Variants of a minibinder against head completion nuclease

The target is head completion nuclease, with the sequence: MNWLDRNPHVKRWNSEEVVIPYFSNADGKRRRYFMDFYVEMDNGVTYLWEVKPMKETLPPPKPANNNVHNKKKFVDALYTYAVNIDKWKAANAAAKQKGWEFKIITEDTLKRVFGWKGQ

The starting design is a 92-residue minibinder: SKLARMKRDFRKILPLIKKVIKNYKKGDVDSSKYYADKVLAIVADFDGSNDDYRFVKTLSHFLADTVYTSDDPAAAINIFESIALAVQVLIN

Computed backbone of the complex, before any changes:
């Protein structure tokens, strides 16, 4: 958050104000989700950012054994991943319609693009 | 009981998911679409207010979307096998 205020190439930004409608396949309802960030850059590019750990951008690994606890965690993680895919597809489509770019921001992105030290 | 009915419903789904996987692995995507559509027809009536029904309904739509739209067969198969495993866990 404060690093957005300190970046000289960020013209303006907001947090959790851009609302994306999406259709939830799970319950057959239209739902809304709030973008983590809206960012206008001084070069004319506008971004919608979703901040996520890298592991949540990938399908969860299958459990290595028949441990019941690990299997339940796997089911929950797979469900969350499926819901996130629906949300991210809708965010990308909404961004394209406005001429904006949707990006998922991970710890790797923070290190490479914004100089975050990872500590 | 409600639990027994729910598990019976999931036992109808799992064989169809396995047919999606079998046909997809041999390159028969049209058959995989057919079985994915049969899964969707069954889950359409699931009670979305129940967590386990909601899980299976969501994962079934994810399965079908992956069958119809994936351009990475190995990743698609991994997703299908993960969904089959998740449904089996909910039956047990």
């Amino acid at each position: 958050m404060n690093w957005l205020d300190r970046n000289p190439h960020v013209k303006r930004w907001n947090s959790e104000e851009v609302v994306i409608p999406y259709f939830s396949n799970a319950d057959g309802k239209r739902r809304r989700y709030f973008m983590d960030f809206y960012v206008e850059m001084d070069n004319g590019v506008t971004y919608l950012w979703e901040v996520k750990p890298m592991k949540e951008t990938l399908p969860p690994p299958k459990p290595a054994n028949n441990n019941v606890h690990n299997k339940k965690k796997f089911v929950d993680a797979l469900y969350t991943y499926a819901v996130n895919i629906d949300k991210w597809k809708a965010a990308n489509a909404a961004a394209k319609q406005k001429g904006w770019e949707f990006k998922i921001i991970t710890e790797d992105t923070l290190k490479r693009v914004f100089g975050w030290k990872g500590q | 009981s409600k639990l027994a009915r729910m598990k019976r419903d999931f036992r109808k789904i799992l064989p169809l998911i396995k047919k999606v996987i079998k046909n997809y692995k041999k390159g028969d995507v049209d058959s995989s679409k057919y079985y994915a559509d049969k899964v969707l027809a069954i889950v359409a009536d699931f009670d979305g207010s129940n967590d386990d029904y909601r899980f299976v309904k969501t994962l079934s739509h994810f399965l079908a979307d992956t069958v119809y739209t994936s351009d990475d067969p190995a990743a698609a198969i991994n997703i299908f096998e993960s969904i089959a495993l998740a449904v089996q866990v909910l039956i047990n």

Every structure, and every gain, loss or lack of change in binding, is computed rather than measured.

In trial 1, the predicted effect of K57F and L59F on binding is strongly detrimental. In the starting design, these helix 3 residues rest against the target, Lys57 on Ala26 and Leu59 on Leu78. With two phenylalanines, the binder cannot be placed reliably. The rings may be too bulky, but neither edit can be blamed alone. The starting design remains the current lead.

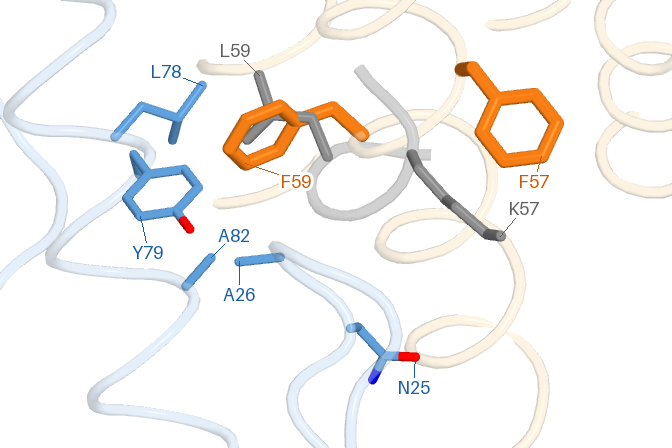
K57F and L59F near target Ala26 and Leu78, with old side chains in gray, new ones in orange and target residues in blue. Each close-up shows one of several predicted models, with close polar atoms joined by dashes; a bond that most other predictions lack is treated as absent in the text.

All told, the T58Y variant of trial 2 is predicted to bind the target far more weakly. Thr58, in helix 3, lies against target Ala26 and Tyr79, and the tyrosine variant has no dependable bound structure. The space between those target residues probably suits a small side chain. The edit is dropped.

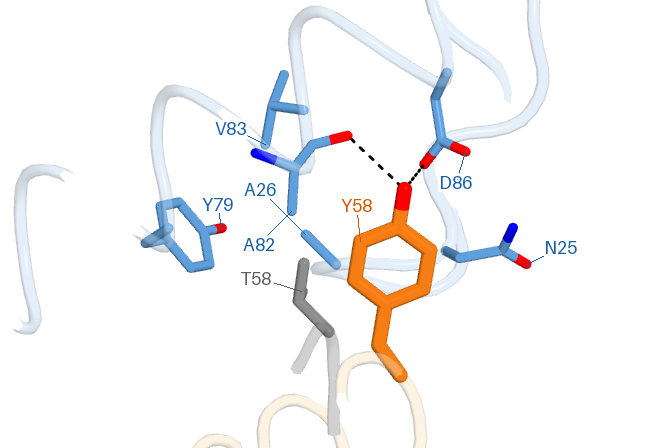
T58Y beside target Ala26, Tyr79 and Ala82.

Given K57D and T58Y in trial 3, binding is expected to be greatly diminished. Both original residues touch target Ala26, and no convincing complex forms once they are replaced. Reversing the charge at position 57 does not rescue the tyrosine, and its own effect stays unknown. Neither edit is kept.

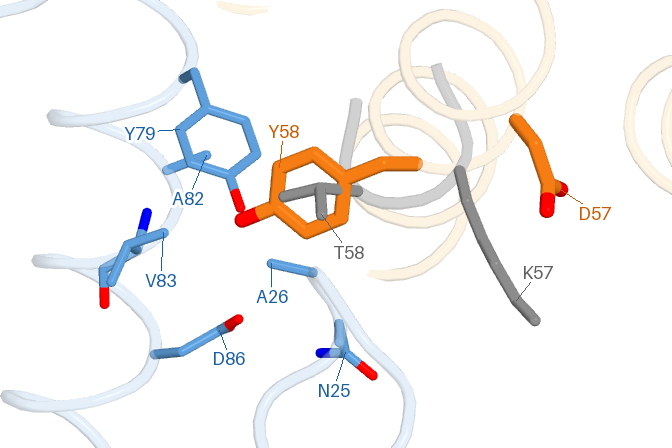
K57D and T58Y with target Asn25, Ala26 and Tyr79.

In trial 4, the computed effect of G48T on binding is favorable. Gly48 sits in a binder loop and makes no consistent target contact, whereas threonine just reaches target Ala26 and Asp27. That light contact may help, as may the stiffening of a loop that loses a glycine. The G48T variant becomes the current lead.

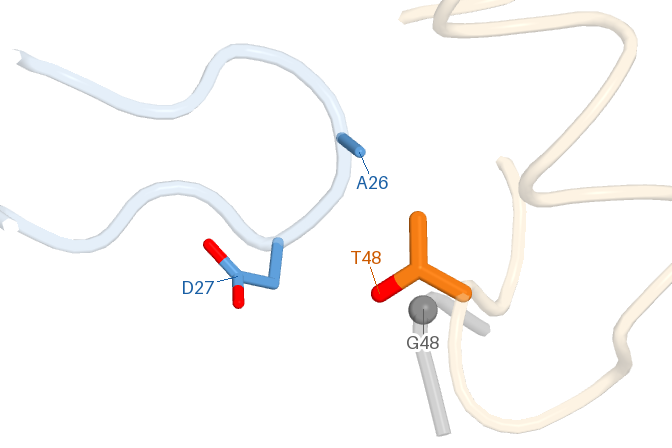
G48T opposite target Ala26 and Asp27.

Trial 5's V89R variant is modelled as binding much more weakly than the current lead. Val89, in helix 4, nestles against Lys71 and Val75 on a target helix. Arginine leaves the binder's placement uncertain, perhaps because it is too long for the site and brings a positive charge toward target Lys71. The edit is discarded.

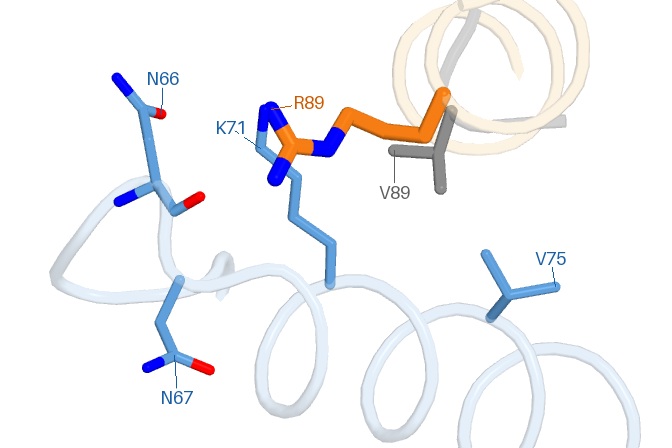
V89R, overlaid on the current lead's pose, near target Lys71 and Val75.

With F62Y and I83Y in trial 6, binding is expected to fall sharply. Phe62 in helix 3 sits against target Tyr81, Ala82 and Ile85, while Ile83 in helix 4 only grazes target Leu78. The variant gives no trustworthy complex. A hydroxyl on a largely nonpolar patch could be costly, as could a big ring at position 83, and the trial cannot separate the two. Both are dropped.

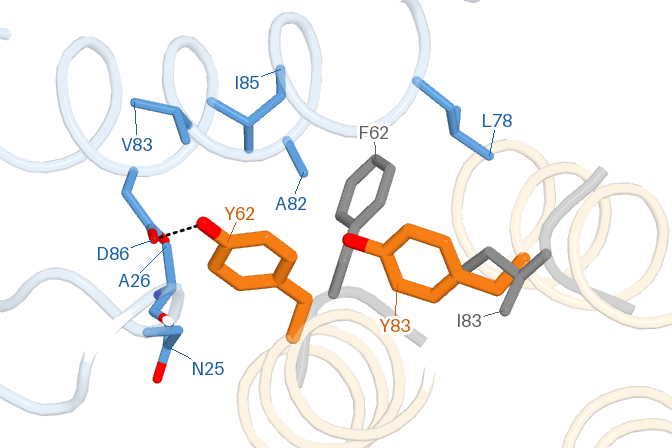
F62Y and I83Y with target Leu78, Ala82 and Ile85.

In trial 7, the predicted effect of R54A is severely detrimental. In the current lead, Arg54 of helix 3 leans on target Ala26 and hydrogen-bonds to target Tyr79. With alanine, no bound arrangement is well supported, which suggests that this position needs a side chain large enough to reach both residues. The current lead stands.

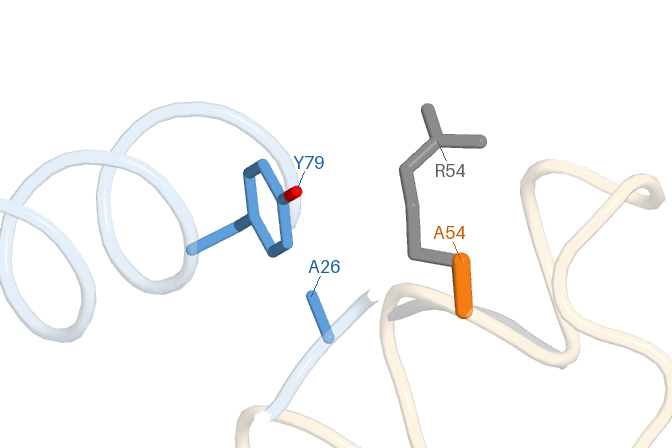
R54A, superimposed on the current lead's pose, with target Ala26 and Tyr79.

The S82A variant of trial 8 is computed to bind far more weakly. Ser82, in helix 4, contacts target Leu78, and removing just its hydroxyl leaves the complex poorly defined. That contact does not explain so large a loss. Serine is retained.

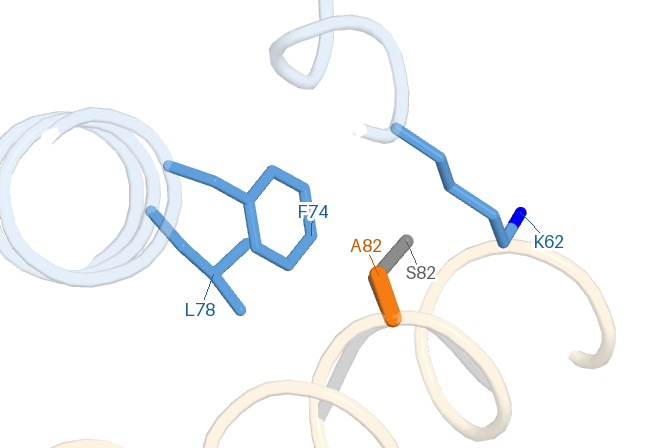
S82A, laid onto the current lead's pose, near target Lys62, Phe74 and Leu78.

Given L90V in trial 9, binding is expected to be diminished. Leu90 in helix 4 rests on target Val75, which the shorter valine hardly reaches. Both side chains are hydrophobic, so the loss of reach is the likely cause. Leucine stays.

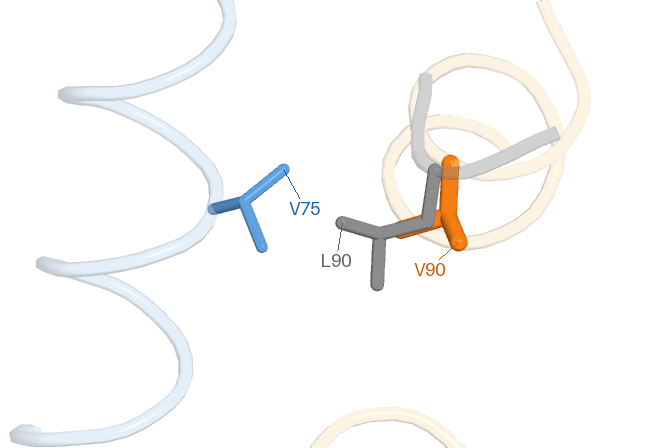
L90V next to target Val75.

In trial 10, the modelled effect of L59Y and D65N is strongly detrimental. Both sit in helix 3, where Leu59 meets target Leu78 and Asp65 brushes target Lys89. The variant finds no reliable position on the target. As in trial 1, an aromatic ring at position 59 may crowd the interface, though each case includes a second edit. Neither edit is carried forward.

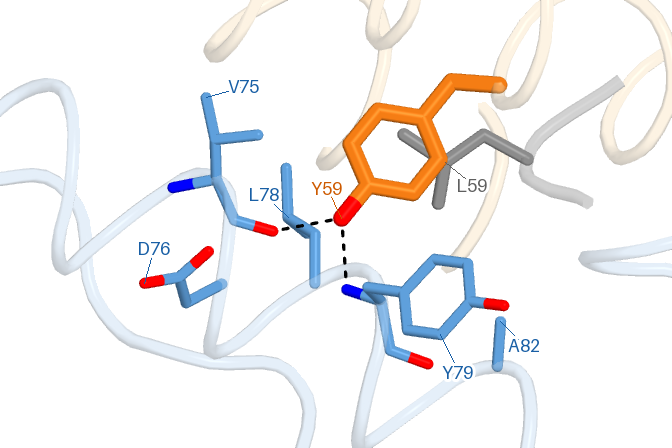
L59Y among target Val75, Leu78 and Tyr79.

Overall, trial 11's T69Q variant is predicted to bind about as well as the current lead. Thr69 in helix 3 makes only glancing contact with target Lys89, and the longer glutamine forms a hydrogen bond to it. Such a bond may gain little if it merely replaces bonds to water. The edit is not adopted.

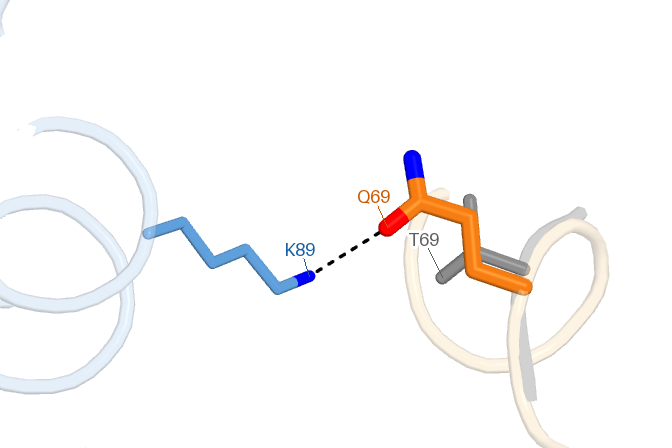
T69Q beside target Lys89.

Given T48V and V89I in trial 12, binding is expected to improve. In the binder loop, Val48 settles against target Asp27, which threonine only skims. In helix 4, Ile89 keeps valine's contacts with target Lys71 and Val75 while adding a carbon. Closer packing at either site could account for the gain. Both edits enter the current lead.

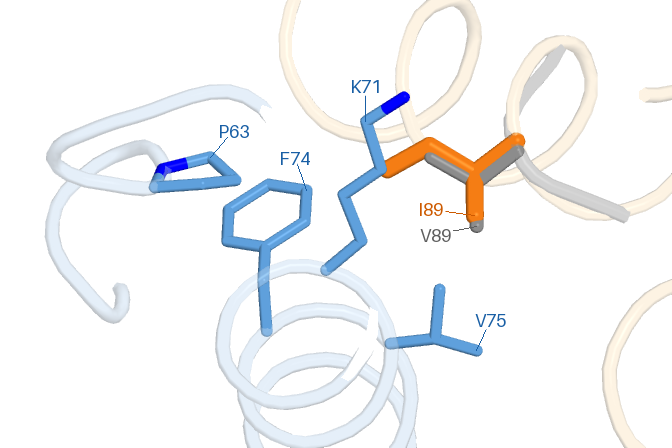
V89I with target Lys71, Phe74 and Val75.

In trial 13, the computed effect of K57R and A86L is highly detrimental. Lys57 in helix 3 lightly touches target Asn25 and Ala26, and Ala86 in helix 4 just meets target Phe74, Val75 and Leu78. No credible complex emerges for the variant. Because arginine preserves the charge, crowding by leucine is a plausible cause, but it is not tested alone. Both edits are set aside.

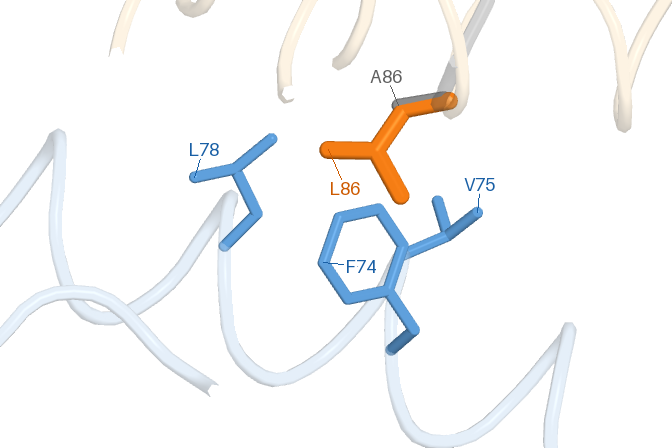
A86L, overlaid on the current lead's pose, facing target Phe74, Val75 and Leu78.

The trial 14 variant, with R54Y and F55K, is predicted to bind the target more strongly. In helix 3, Tyr54 gives up arginine's hydrogen bond to target Tyr79 but still lies against that residue and Ala26. It also rests on Asp27 and hydrogen-bonds to Ser24 and Asp27 of the target. Lys55 loses phenylalanine's contact with target Val75, stays on Tyr79 and forms a salt bridge with Asp76, although it comes close to the like-charged target Lys72. Binder Lys57 also settles onto target Ala26. The new polar pairings seem to outweigh the costs, with neither edit's share known. This variant becomes the current lead.

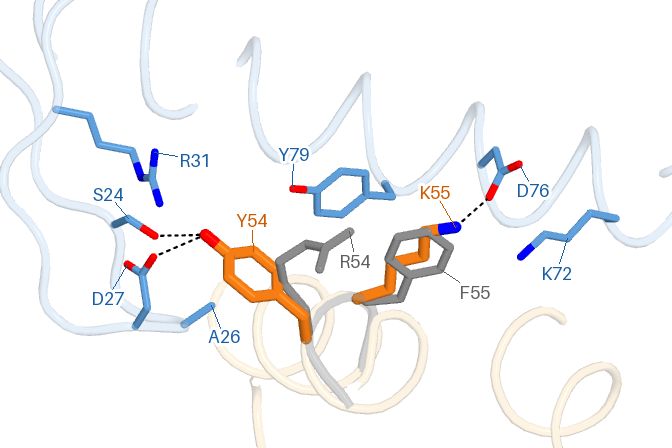
R54Y and F55K with target Ser24, Asp27, Lys72, Asp76 and Tyr79.

Given I89T in trial 15, binding is expected to be essentially unaltered. Threonine keeps isoleucine's contacts with target Lys71 and Val75. Elsewhere, binder Ser82 gains contact with target Phe74 and binder Leu85 with target Pro63, while binder Lys55 is no longer close to target Lys72. A compact, branched shape appears to matter more at position 89 than being fully nonpolar. The current lead keeps isoleucine.

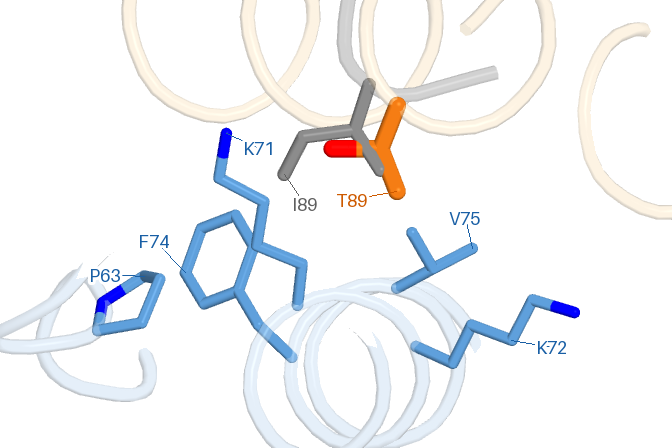
I89T near target Lys71, Lys72 and Val75.

In trial 16, the predicted effect of H61I and L85D is detrimental. In helix 3, Ile61 touches target Asn25 as histidine does. In helix 4, Leu85 lies against target Lys62 and Phe74, and aspartate keeps the Phe74 contact while forming a salt bridge with Lys62. Binder Asp65 also pairs with target Lys89 and no longer sits near target Asp86. These changes look helpful, so the contacts do not explain the loss. Stripping water from Asp85 or removing histidine's polar ring may be responsible. Both edits are dropped.

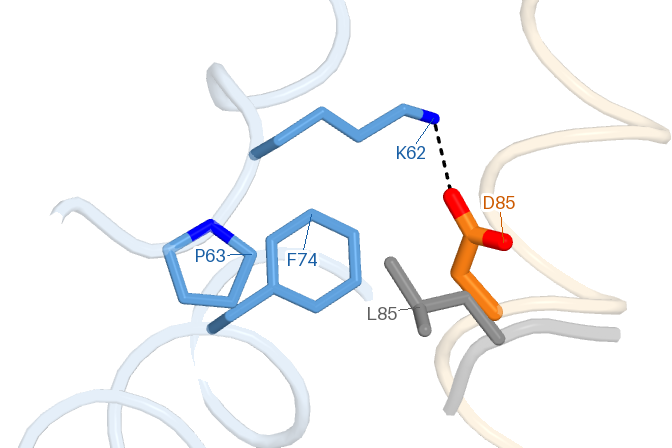
L85D with target Lys62, Pro63 and Phe74.

All told, the L85E variant of trial 17 is modelled as binding much like the current lead. Glutamate loses leucine's contact with target Lys62 but stays against Phe74, probably through the nonpolar part of its side chain. Position 85 thus seems to tolerate a negative charge, leaving the shorter aspartate or H61I as possible causes in trial 16. The current lead is unchanged.

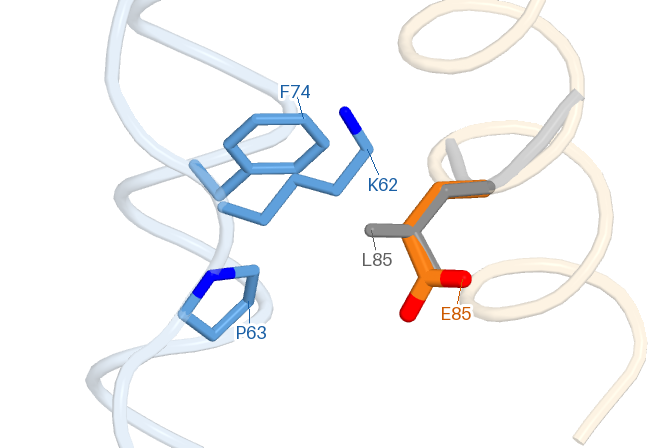
L85E beside target Lys62, Pro63 and Phe74.

Given L59T in trial 18, binding is expected to be diminished. Threonine still contacts target Leu78 from helix 3, but binder Tyr54 loses its hydrogen bond to target Asp27. The smaller, more polar side chain may cover Leu78 less well and let the helix shift. The edit is not kept.

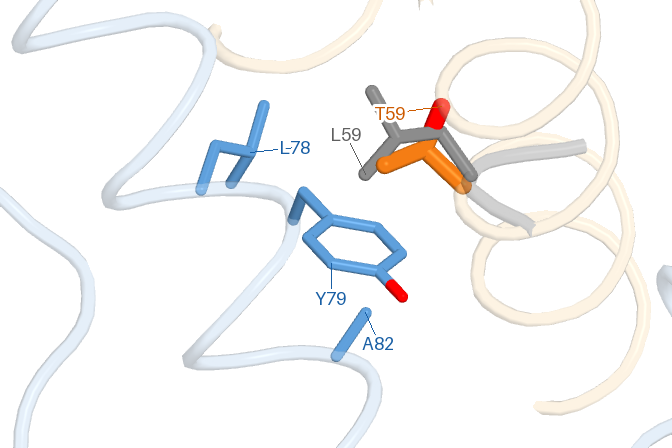
L59T with target Leu78, Tyr79 and Ala82.

The best design overall is the trial 14 variant, which is predicted to bind far better than the start and differs from it by G48V, R54Y, F55K and V89I: SKLARMKRDFRKILPLIKKVIKNYKKGDVDSSKYYADKVLAIVADFDVSNDDYYKVKTLSHFLADTVYTSDDPAAAINIFESIALAVQILIN

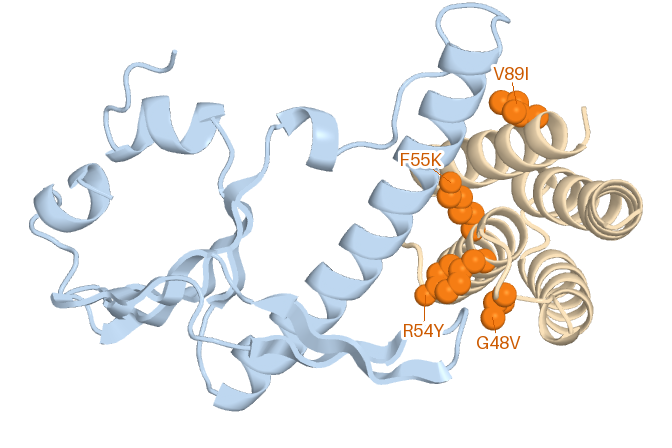
The whole final complex, with the target in pale blue, the binder in pale orange and the side chains that differ from the start as orange spheres.

The predictions favor a binder that lays helices 3 and 4 along the target's helical surface from Lys71 to Ile85 while also engaging target Ser24 to Asp27. Binder position 54 links the two regions and appears to need a large side chain that can hydrogen-bond. The preferred combination is Tyr54 with Lys55, which pairs with target Asp76, while nearby binder Asp52 pairs with target Lys72. At binder position 48, a small branched residue that reaches target Asp27 is favored over glycine.

Across the rest of the interface, the predictions favor a close match in size. On the binder, that means Thr58 against target Tyr79, Leu59 and Ser82 against target Leu78, Phe62 against target Tyr81, Ala82 and Ile85, and Leu90 against target Val75. Binder position 89 suits valine, isoleucine or threonine, and position 85 accepts leucine or glutamate.

The single edits to avoid, by these predictions, are tyrosine at 58, arginine at 89, alanine at 54 or 82, threonine at 59 and valine at 90. Added bulk at binder positions 59, 62, 83 and 86 is also suspect, though that evidence comes only from paired edits. An extra hydrogen bond or salt bridge to target Lys89 or Lys62 is no guarantee of better predicted binding.